# Fitting a nanobody to a bacterial acetyltransferase

The surface covered by this nanobody lay across helices and neighboring loops of an acetyltransferase from Gammaproteobacteria. It was a largely polar patch, mixing acidic side chains with histidines, glutamine and a few small hydrophobic residues.

Target sequence: MVRAVEIKEALVTYQAIHHPMEKMFTVVLDQGHEAKVTYSQQGMVLHLDYSEVPEALRGKGYGGTMMEAVLHAIEQEGFKVVPECSYIKHYMDTHKDWAHLRAS

Starting nanobody: QVQLQESGGGLVQPGGSLRLSCAASGFSISTYGMRWYRQAPGEEREFVAFINIDGSVTNYADSVKGRFTISRDNGKNTLYLQMNSLKPEDTAVYFCVAIDLAGARSWGQGTQVTVSS

In silico complex, binder last:
Amino acid sequence: MVRAVEIKEALVTYQAIHHPMEKMFTVVLDQGHEAKVTYSQQGMVLHLDYSEVPEALRGKGYGGTMMEAVLHAIEQEGFKVVPECSYIKHYMDTHKDWAHLRAS
Amino acid sequence: QVQLQESGGGLVQPGGSLRLSCAASGFSISTYGMRWYRQAPGEEREFVAFINIDGSVTNYADSVKGRFTISRDNGKNTLYLQMNSLKPEDTAVYFCVAIDLAGARSWGQGTQVTVSS
Repeated sequence: MVRAVEIKEALVTYQAIHHPMEKMFTVVLDQGHEAKVTYSQQGMVLHLDYSEVPEALRGKGYGGTMMEAVLHAIEQEGFKVVPECSYIKHYMDTHKDWAHLRAS
Repeated sequence: QVQLQESGGGLVQPGGSLRLSCAASGFSISTYGMRWYRQAPGEEREFVAFINIDGSVTNYADSVKGRFTISRDNGKNTLYLQMNSLKPEDTAVYFCVAIDLAGARSWGQGTQVTVSS
């Protein structure tokens, strides 16, 4: 049974910033590094075509951190997703919590 | 203290309806996206429905589309799930979740829904 977990409003660790003019999301990570996800847009569908975690942070779980933050922002803004990037496709295939965002 | 409390669960026959409520206290839901999840015995938690801050965006799991409706009343600080055409496979403990802009989640305690003839 899942118990209630108290969340303080100030407990913000990673947040995606949407840059609609550049068609990308960025996430400030640890040590001043930044991840990004770029897209092309067809109406309310974002085709996520590229993702990048800085080389210094690769292999340390930051890809998941990036994906959680970006998919959260996408959900809140009302978009659907086609994962064109192989990493993103694999992430969404293996994290069923985000299946409802697939455009199909 | 931040709390979410679900209610409205119970025993219902297949084809029946229930309305779940999730009352929040200690914070305002008006700045949170809200979700319903469910968990059947021996299963992982399953996403059911999402509603964004002002209610302009909703999403549903395929298994409940057309049968369930998520809604919110920010003035009453309450999230709802209207469940129609209930099936035995909808039997589960249902949880509401508040999600801030950074994705941090606050979970309710759950309410049992049992669909059985």

Numbering runs sequentially along each chain, without an antibody scheme. All structures and binding effects here were computed, and none was tested experimentally.

In the starting model, the nanobody's Arg35 formed salt bridges with target Glu75 and Asp97, and its Tyr37 and Arg105 also engaged that aspartate. Of its three binding loops (CDR1 to CDR3), CDR2 lay against target Glu75, Gln76 and Gly78, while CDR3 reached target Val12 and His72. A script made each new design from the running best, initially this starting nanobody. All changes were to the nanobody, and target residues are labeled as such.

## 1. Tyr32Ala/Ile99Val/Ala102Ser/Ala104Ser

In CDR3, Ile99 rested on target His72 and Ala102 on target Val12. Ala104 and CDR1's Tyr32 had no steady partner.

The design was a far poorer predicted binder, with no reliable placement on the target. Trimming two side chains and making two others polar may have cost hydrophobic packing, but their effects could not be separated.

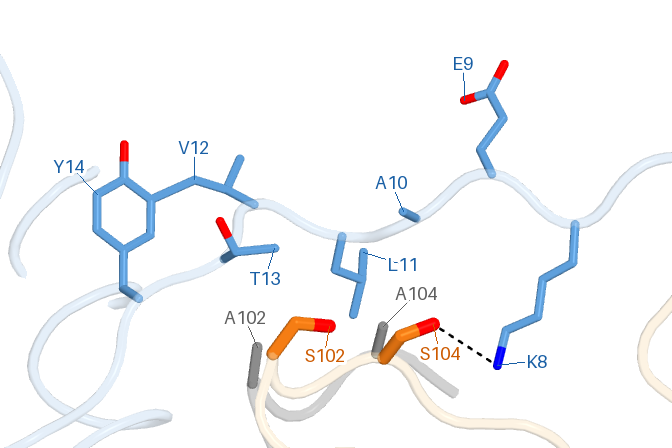
Ala102Ser and Ala104Ser near target Lys8 through Tyr14, with old side chains gray, new ones orange and target residues blue. The close-ups each come from a single predicted structure, whose polar contacts are dashed; the description keeps to bonds found in a majority of the models.

## 2. Gly33Asn/Ala102Pro

Gly33 in CDR1 grazed target Gln76, and Ala102 sat against target Val12.

Together the changes were predicted to weaken binding greatly, and the binding geometry became uncertain. Asparagine needs more room than glycine and proline restricts the backbone, so either might have disturbed the loops in this setting.

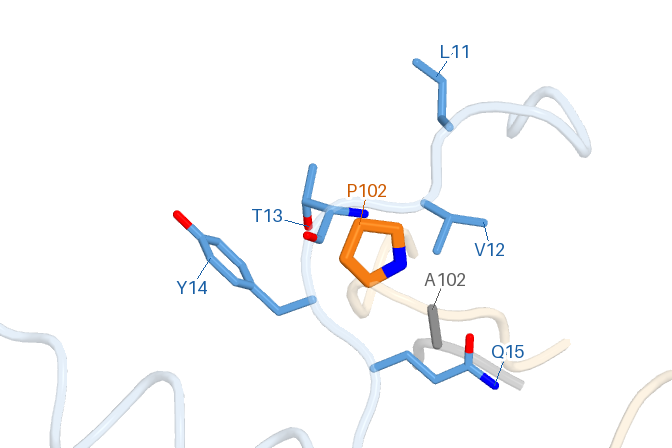
Ala102Pro near target Val12 and Tyr14, overlaid on the earlier pose.

## 3. Gly33Thr/Ile53Thr/Ile99Val/Ala104Arg

Gly33 and CDR2's Ile53 both brushed target Gln76. Ile99 leaned on target His72, while Ala104 made no lasting contact.

The calculation strongly disfavored this set and gave no dependable complex. A branched threonine at position 33 may have been too bulky, though that was only one of four possible causes.

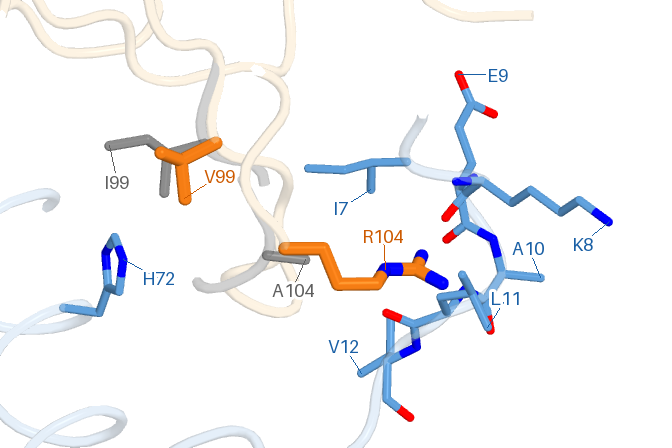
Ala104Arg and Ile99Val with target Ile7 through Val12 and His72, overlaid on the earlier pose.

## 4. Tyr32Phe/Asn52Tyr

Asn52 in CDR2 hydrogen-bonded to the backbone of target Gln76, whereas Tyr32 had no consistent contact.

Predicted binding diminished sharply, leaving the new contacts unresolved. A hydrogen bond to backbone demands a particular reach, which the much longer tyrosine probably could not match.

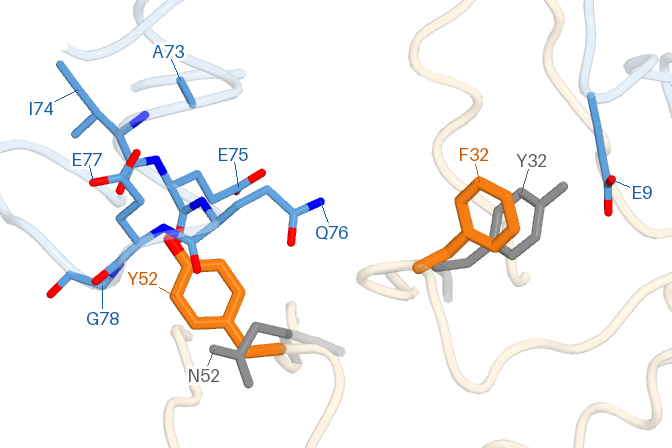
Asn52Tyr and Tyr32Phe with target Glu75 through Gly78, overlaid on the earlier pose.

## 5. Arg35Asn/Gly103Tyr

Arg35 in CDR1 bridged target Glu75 and Asp97, and Gly103 in CDR3 just reached target His72.

This was a much poorer predicted binder, without a settled orientation. Asparagine is short and neutral, so it presumably left both acids uncompensated. The tyrosine may also have crowded CDR3.

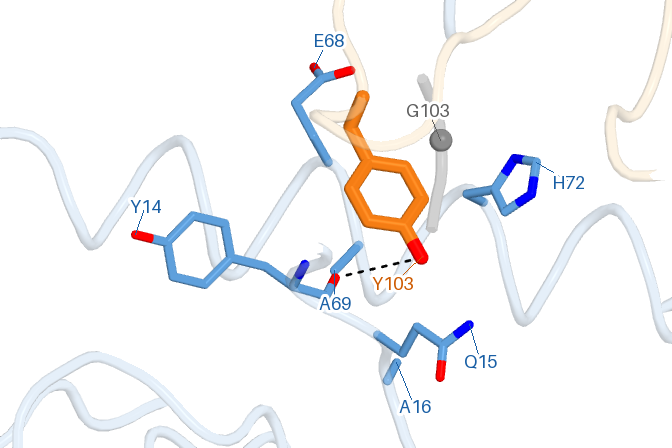
Gly103Tyr near target Glu68, Ala69 and His72.

## 6. Arg35Tyr/Phe50Asn/Val57Tyr/Ala98Phe

Beside Arg35 and its salt bridges, CDR2's Phe50 covered target Glu75 and Gln76, and Val57 met target Gly78. Ala98 had no steady contact.

The combination was predicted to be highly deleterious. No trustworthy complex emerged, plausibly because a positive charge and a packing ring were both taken from around target Glu75.

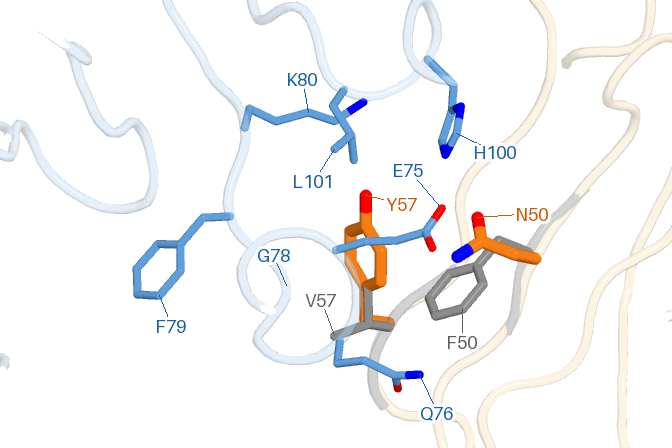
Val57Tyr and Phe50Asn near target Glu75, Gln76 and Gly78, overlaid on the earlier pose.

## 7. Phe50Tyr/Ala98Gly/Asp100Asn/Ser106Ile

Phe50 lay over target Glu75 and Gln76. In CDR3, Asp100 skimmed target Val12, while Ala98 and Ser106 lacked regular partners.

These changes were predicted to weaken binding severely, and the nanobody's position was unclear. Tyrosine's hydroxyl may have fitted badly, or the other three changes may have reshaped CDR3.

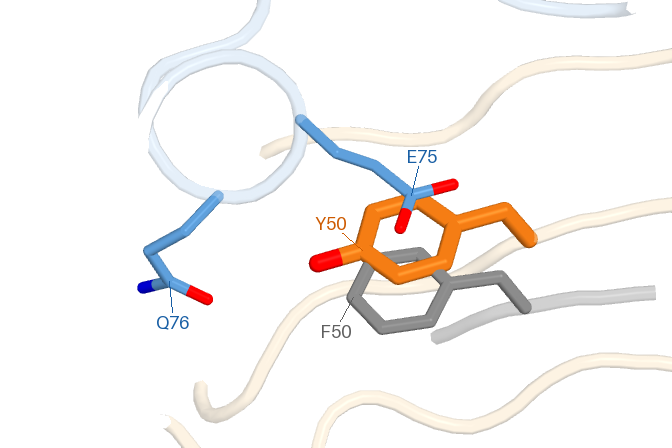
Phe50Tyr beside target Glu75 and Gln76.

## 8. Val57Ala/Ser106Tyr

Val57 rested against target Gly78, and Ser106, at the end of CDR3, had no stable contact.

The design was a better predicted binder and became the running best, carrying both changes forward. The nanobody shifted on the target, with Ala57 only grazing target Gly78 and Tyr106 finding no steady partner. These contacts did not explain the gain.

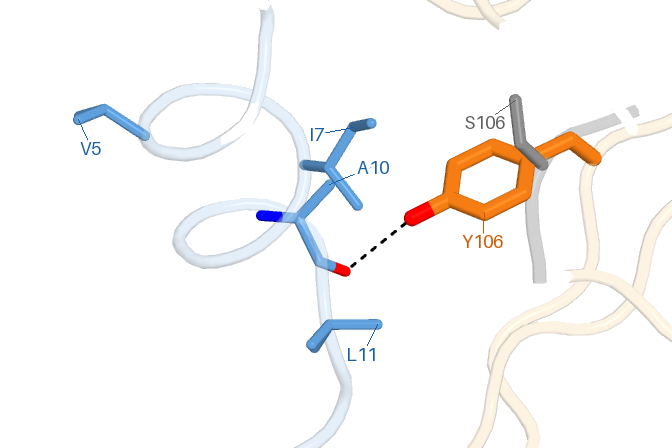
Ser106Tyr with target Val5, Ile7, Ala10 and Leu11.

## 9. Phe50Asn/Leu101Tyr/Ala102Phe/Ala104Arg

In the new running best, Phe50 pressed on target Glu75. The other contacts were faint: Leu101 with target Gln15 and His72, Ala102 with target Val12, Tyr14 and Gln15, and Ala104 with target Val12.

The calculation heavily disfavored the design and could not place it reliably. Three larger side chains may have overfilled the space around CDR3, compounding the loss of the Phe50 ring.

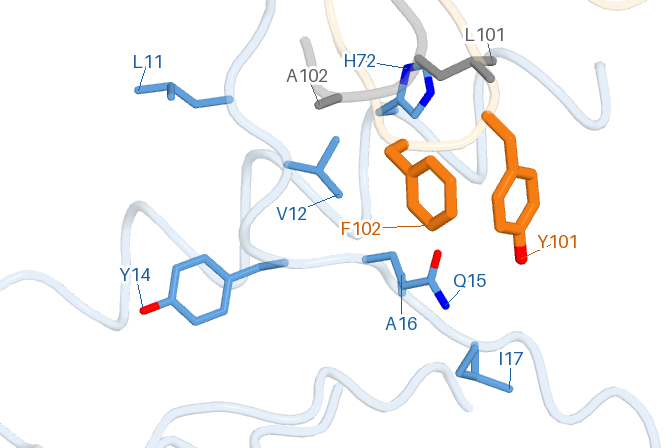
Ala102Phe and Leu101Tyr near target Val12, Tyr14, Gln15 and His72.

## 10. Tyr32Ile/Ala57Val/Ile99Val/Ala102Pro

Tyr32 still had no steady partner, Ala57 brushed target Gly78, and Ile99 sat on target His72. Ala102 lightly met target Val12, Tyr14 and Gln15.

This set was predicted to boost binding, and all four changes joined Tyr106 in the running best.

The nanobody shifted again. Pro102 nestled against target Tyr14, Gln15, Ala69 and His72, while Val99 only skimmed target His72, Glu75 and Gln76. The restored Val57 rested on target Gly78, and Ile32 made no lasting contact. Elsewhere, Arg105 gained a salt bridge to target Glu68 and Tyr106 now lay against target Ile7, although Tyr37 lost its packing against target Asp97, as did Asn59 against target His100.

Proline's compact, rigid ring may have suited the space between the target's loop and helix. Yet Ala102Pro had appeared in disfavored design 2, and Ile99Val in designs 1 and 3, so any benefit probably depended on the accompanying residues.

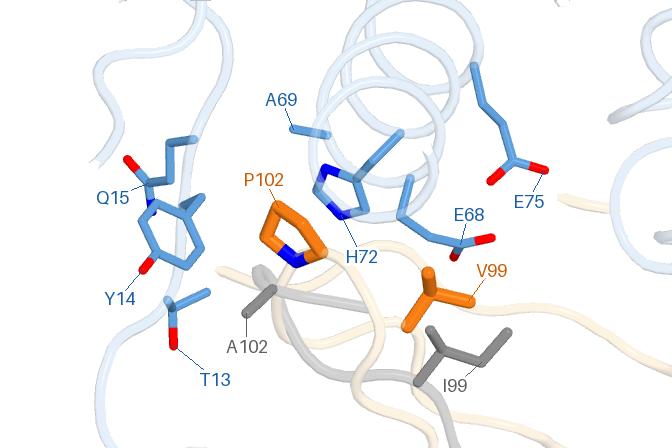
Ala102Pro and Ile99Val with target Tyr14, Gln15, Ala69 and His72.

## 11. Asp100Thr/Pro102Ser/Ala104Ser/Tyr106Ser

Pro102 occupied its niche between loop and helix, and Tyr106 touched target Ile7. Asp100 grazed target His72, and Ala104 had no regular contact.

A far poorer predicted binder resulted, with an ill-defined interface. Small polar serines probably could not replace the packing supplied by two rings.

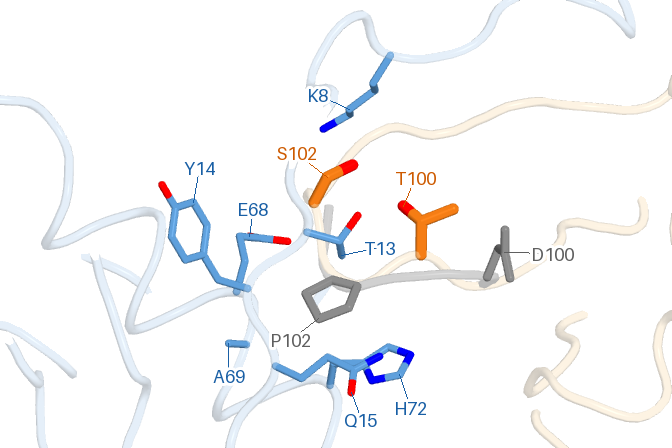
Pro102Ser and Asp100Thr near target Tyr14, Gln15 and His72, overlaid on the earlier pose.

## 12. Ile53Ser/Pro102Ser

Ile53 made glancing contact with target Gln76, while Pro102 fitted against target Tyr14, Gln15, Ala69 and His72.

The pair was predicted to diminish binding greatly and yielded no convincing arrangement. Proline's closer involvement made its loss the likelier cause, though Ile53 may have mattered too.

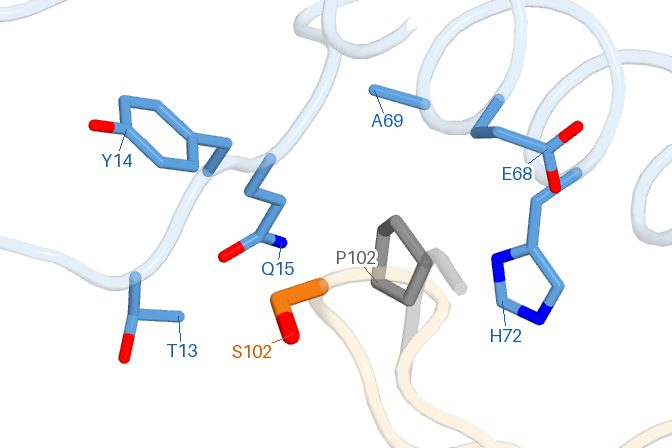
Pro102Ser among target Tyr14, Gln15, Ala69 and His72.

## 13. Gly33Val/Arg105Pro

Arg105 formed salt bridges with target Glu68 and Asp97 and lay against target Trp98. Gly33 sat at the edge of target Gln76.

The changes were predicted to be strongly deleterious, and no clear binding mode remained. Proline has neither arginine's charge nor its reach, which likely hurt, and valine may have crowded position 33.

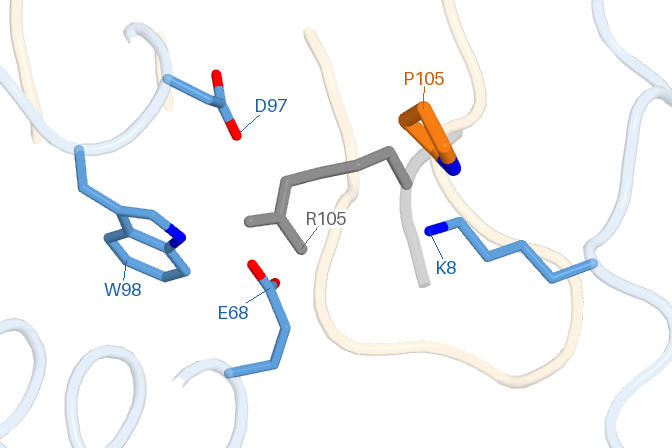
Arg105Pro with target Glu68, Asp97 and Trp98, overlaid on the earlier pose.

## 14. Asn52Pro/Asn59Gly/Gly103Glu/Arg105Gly

Asn52 and Asn59 hydrogen-bonded to the backbones of target Gln76 and His100, respectively. Gly103 brushed target Glu68, one of the acids held by Arg105.

Predicted binding weakened drastically, and the complex could not be modeled with confidence. Three polar anchors had been removed, and the added glutamate may have repelled target Glu68.

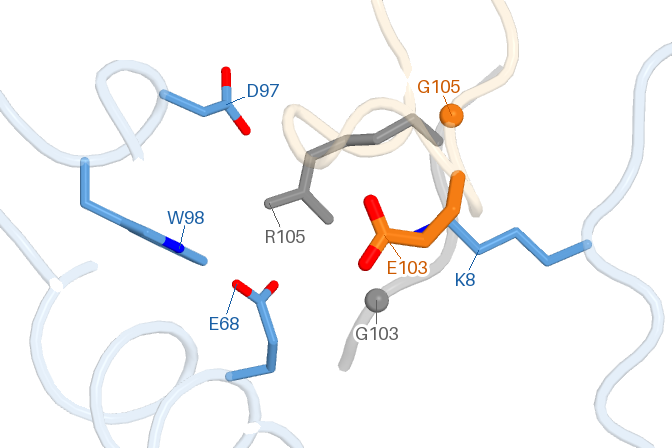
Arg105Gly and Gly103Glu near target Glu68, Asp97 and Trp98, overlaid on the earlier pose.

## 15. Phe50Thr/Asp100Arg

Phe50 spanned target Glu75 and Gln76, and Asp100 was just within reach of target His72.

The calculation disfavored this pair by a wide margin, leaving its placement in doubt. Threonine probably covered too little of the helix, although the charge reversal in CDR3 could also have contributed.

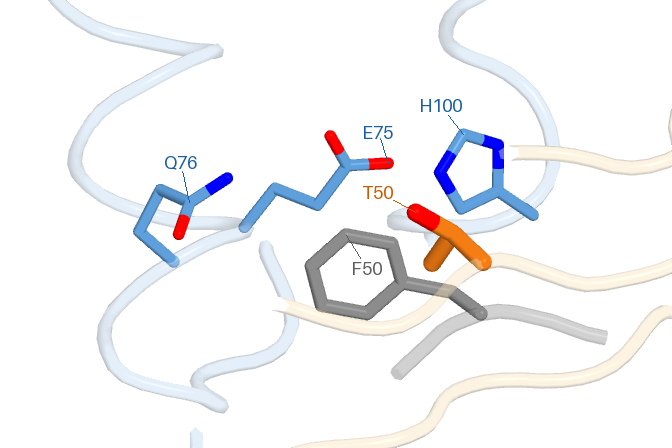
Phe50Thr beside target Glu75, Gln76 and His100.

## 16. Gly33Thr/Leu101Phe/Pro102Gly/Ala104Arg

Leu101 leaned on target Thr13, next to Pro102 in its niche. Gly33 skimmed target Gln76, and Ala104 lacked a steady partner.

The design was a much poorer predicted binder whose contacts could not be assigned. Exchanging rigid proline for flexible glycine may have loosened CDR3 while bulk was being added around it.

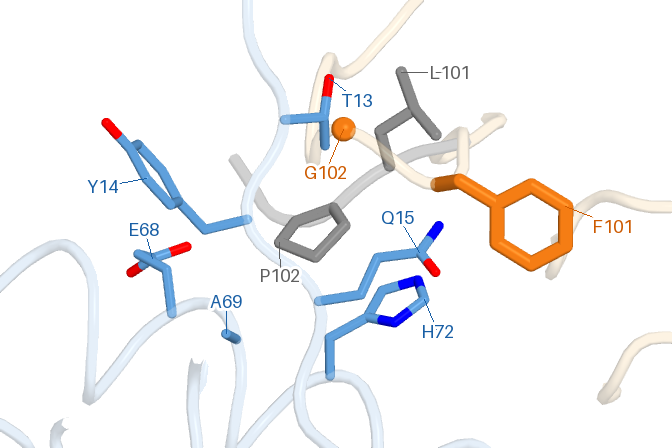
Pro102Gly and Leu101Phe near target Thr13, Tyr14 and His72, overlaid on the earlier pose.

## 17. Phe50Gln/Asn59Tyr/Pro102Thr/Tyr106Arg

All four positions had partners: Phe50 at target Glu75 and Gln76, Asn59 at the backbone of target His100, Pro102 between loop and helix, and Tyr106 at target Ile7.

Replacing them was predicted to be very deleterious. No reliable fit was found, perhaps because CDR2 and CDR3 were disrupted together.

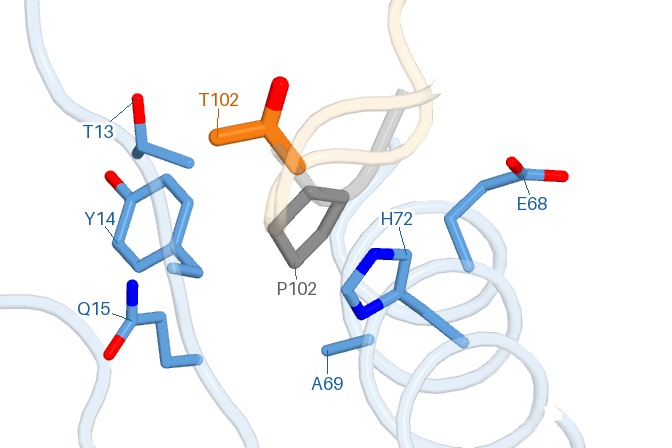
Pro102Thr with target Tyr14, Gln15, Ala69 and His72, overlaid on the earlier pose.

## 18. Arg35Lys/Phe50Arg

Arg35 paired with target Glu75 and Asp97, while Phe50 covered target Glu75 and Gln76.

The changes were predicted to diminish binding steeply, with no well-defined complex, so extra positive charge near these acids was not enough. Lysine may have been unable to span both acids as arginine's broad tip did, and arginine may have been a poor substitute for the ring at 50.

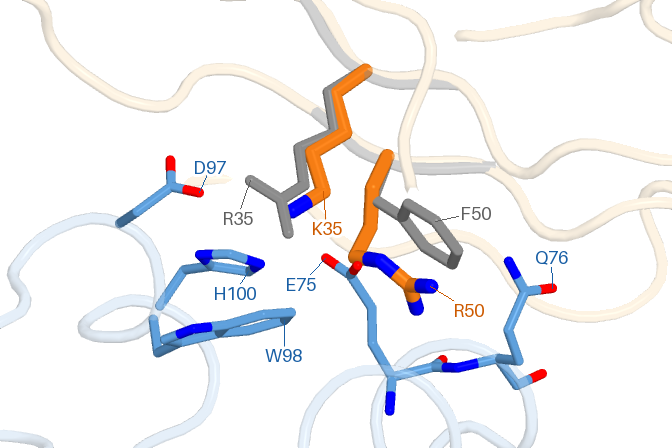
Phe50Arg and Arg35Lys near target Glu75, Gln76 and Asp97, overlaid on the earlier pose.

## 19. Pro102Ser/Ala104Gln

Pro102 contacted target Tyr14, Gln15, Ala69 and His72, whereas Ala104 had no persistent partner.

The calculation strongly disfavored the design. In a shifted pose, Ser102 rested only on target Thr13, and Gln104 found no steady contact. Arg45 gained a salt bridge to target Asp97, Ile53 settled against target Gln76, and Val99 against target His72. These gains apparently could not offset the lost proline packing, though Ala104Gln may have shared the cost.

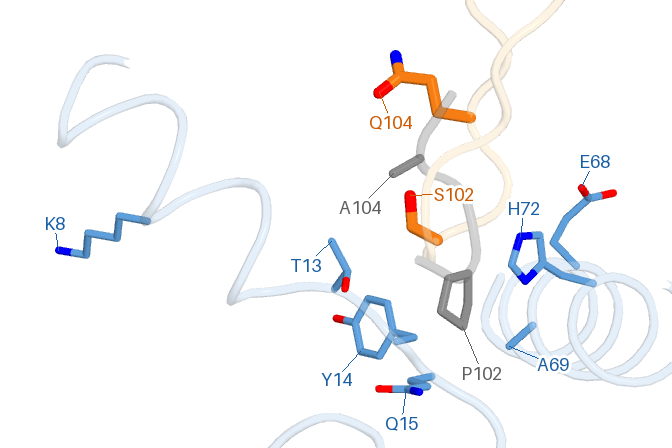
Pro102Ser and Ala104Gln with target Thr13, Tyr14, Gln15 and His72.

## The overall best and what this target wants

Design 10 was the overall best: QVQLQESGGGLVQPGGSLRLSCAASGFSISTIGMRWYRQAPGEEREFVAFINIDGSVTNYADSVKGRFTISRDNGKNTLYLQMNSLKPEDTAVYFCVAVDLPGARYWGQGTQVTVSS

It differed from the start by Tyr32Ile/Ile99Val/Ala102Pro/Ser106Tyr, position 57 having returned to valine. It was a far better predicted binder than the starting nanobody, with an interface modeled at moderate confidence.

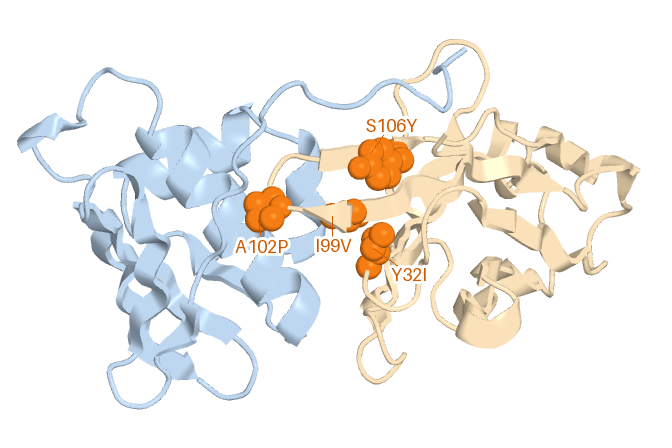
The final complex, with the target pale blue, the nanobody pale orange and side chains that differ from the start as orange spheres.

The predictions favored arginines at nanobody positions 35 and 105, sharing target Asp97 and reaching target Glu75 and Glu68, respectively. In CDR2, they favored phenylalanine at 50 over target Glu75 and Gln76, with short, hydrogen-bonding asparagines at 52 and 59. Either valine or alanine served at 57. Framework residues Tyr37 and Phe47 met target Asp97 and His100 but were never varied.

In CDR3, the preferred combination placed leucine at 101 against target Thr13, a compact proline at 102 between the target's loop and helix, and tyrosine at 106 against target Ile7.

Because every design combined changes, these preferences remain inferences. With that limit, the predictions argued against enlarging Gly33 or Gly103, replacing Phe50 or either bridging arginine, putting polar or long side chains at 104, and trading Pro102 for a small polar or flexible residue.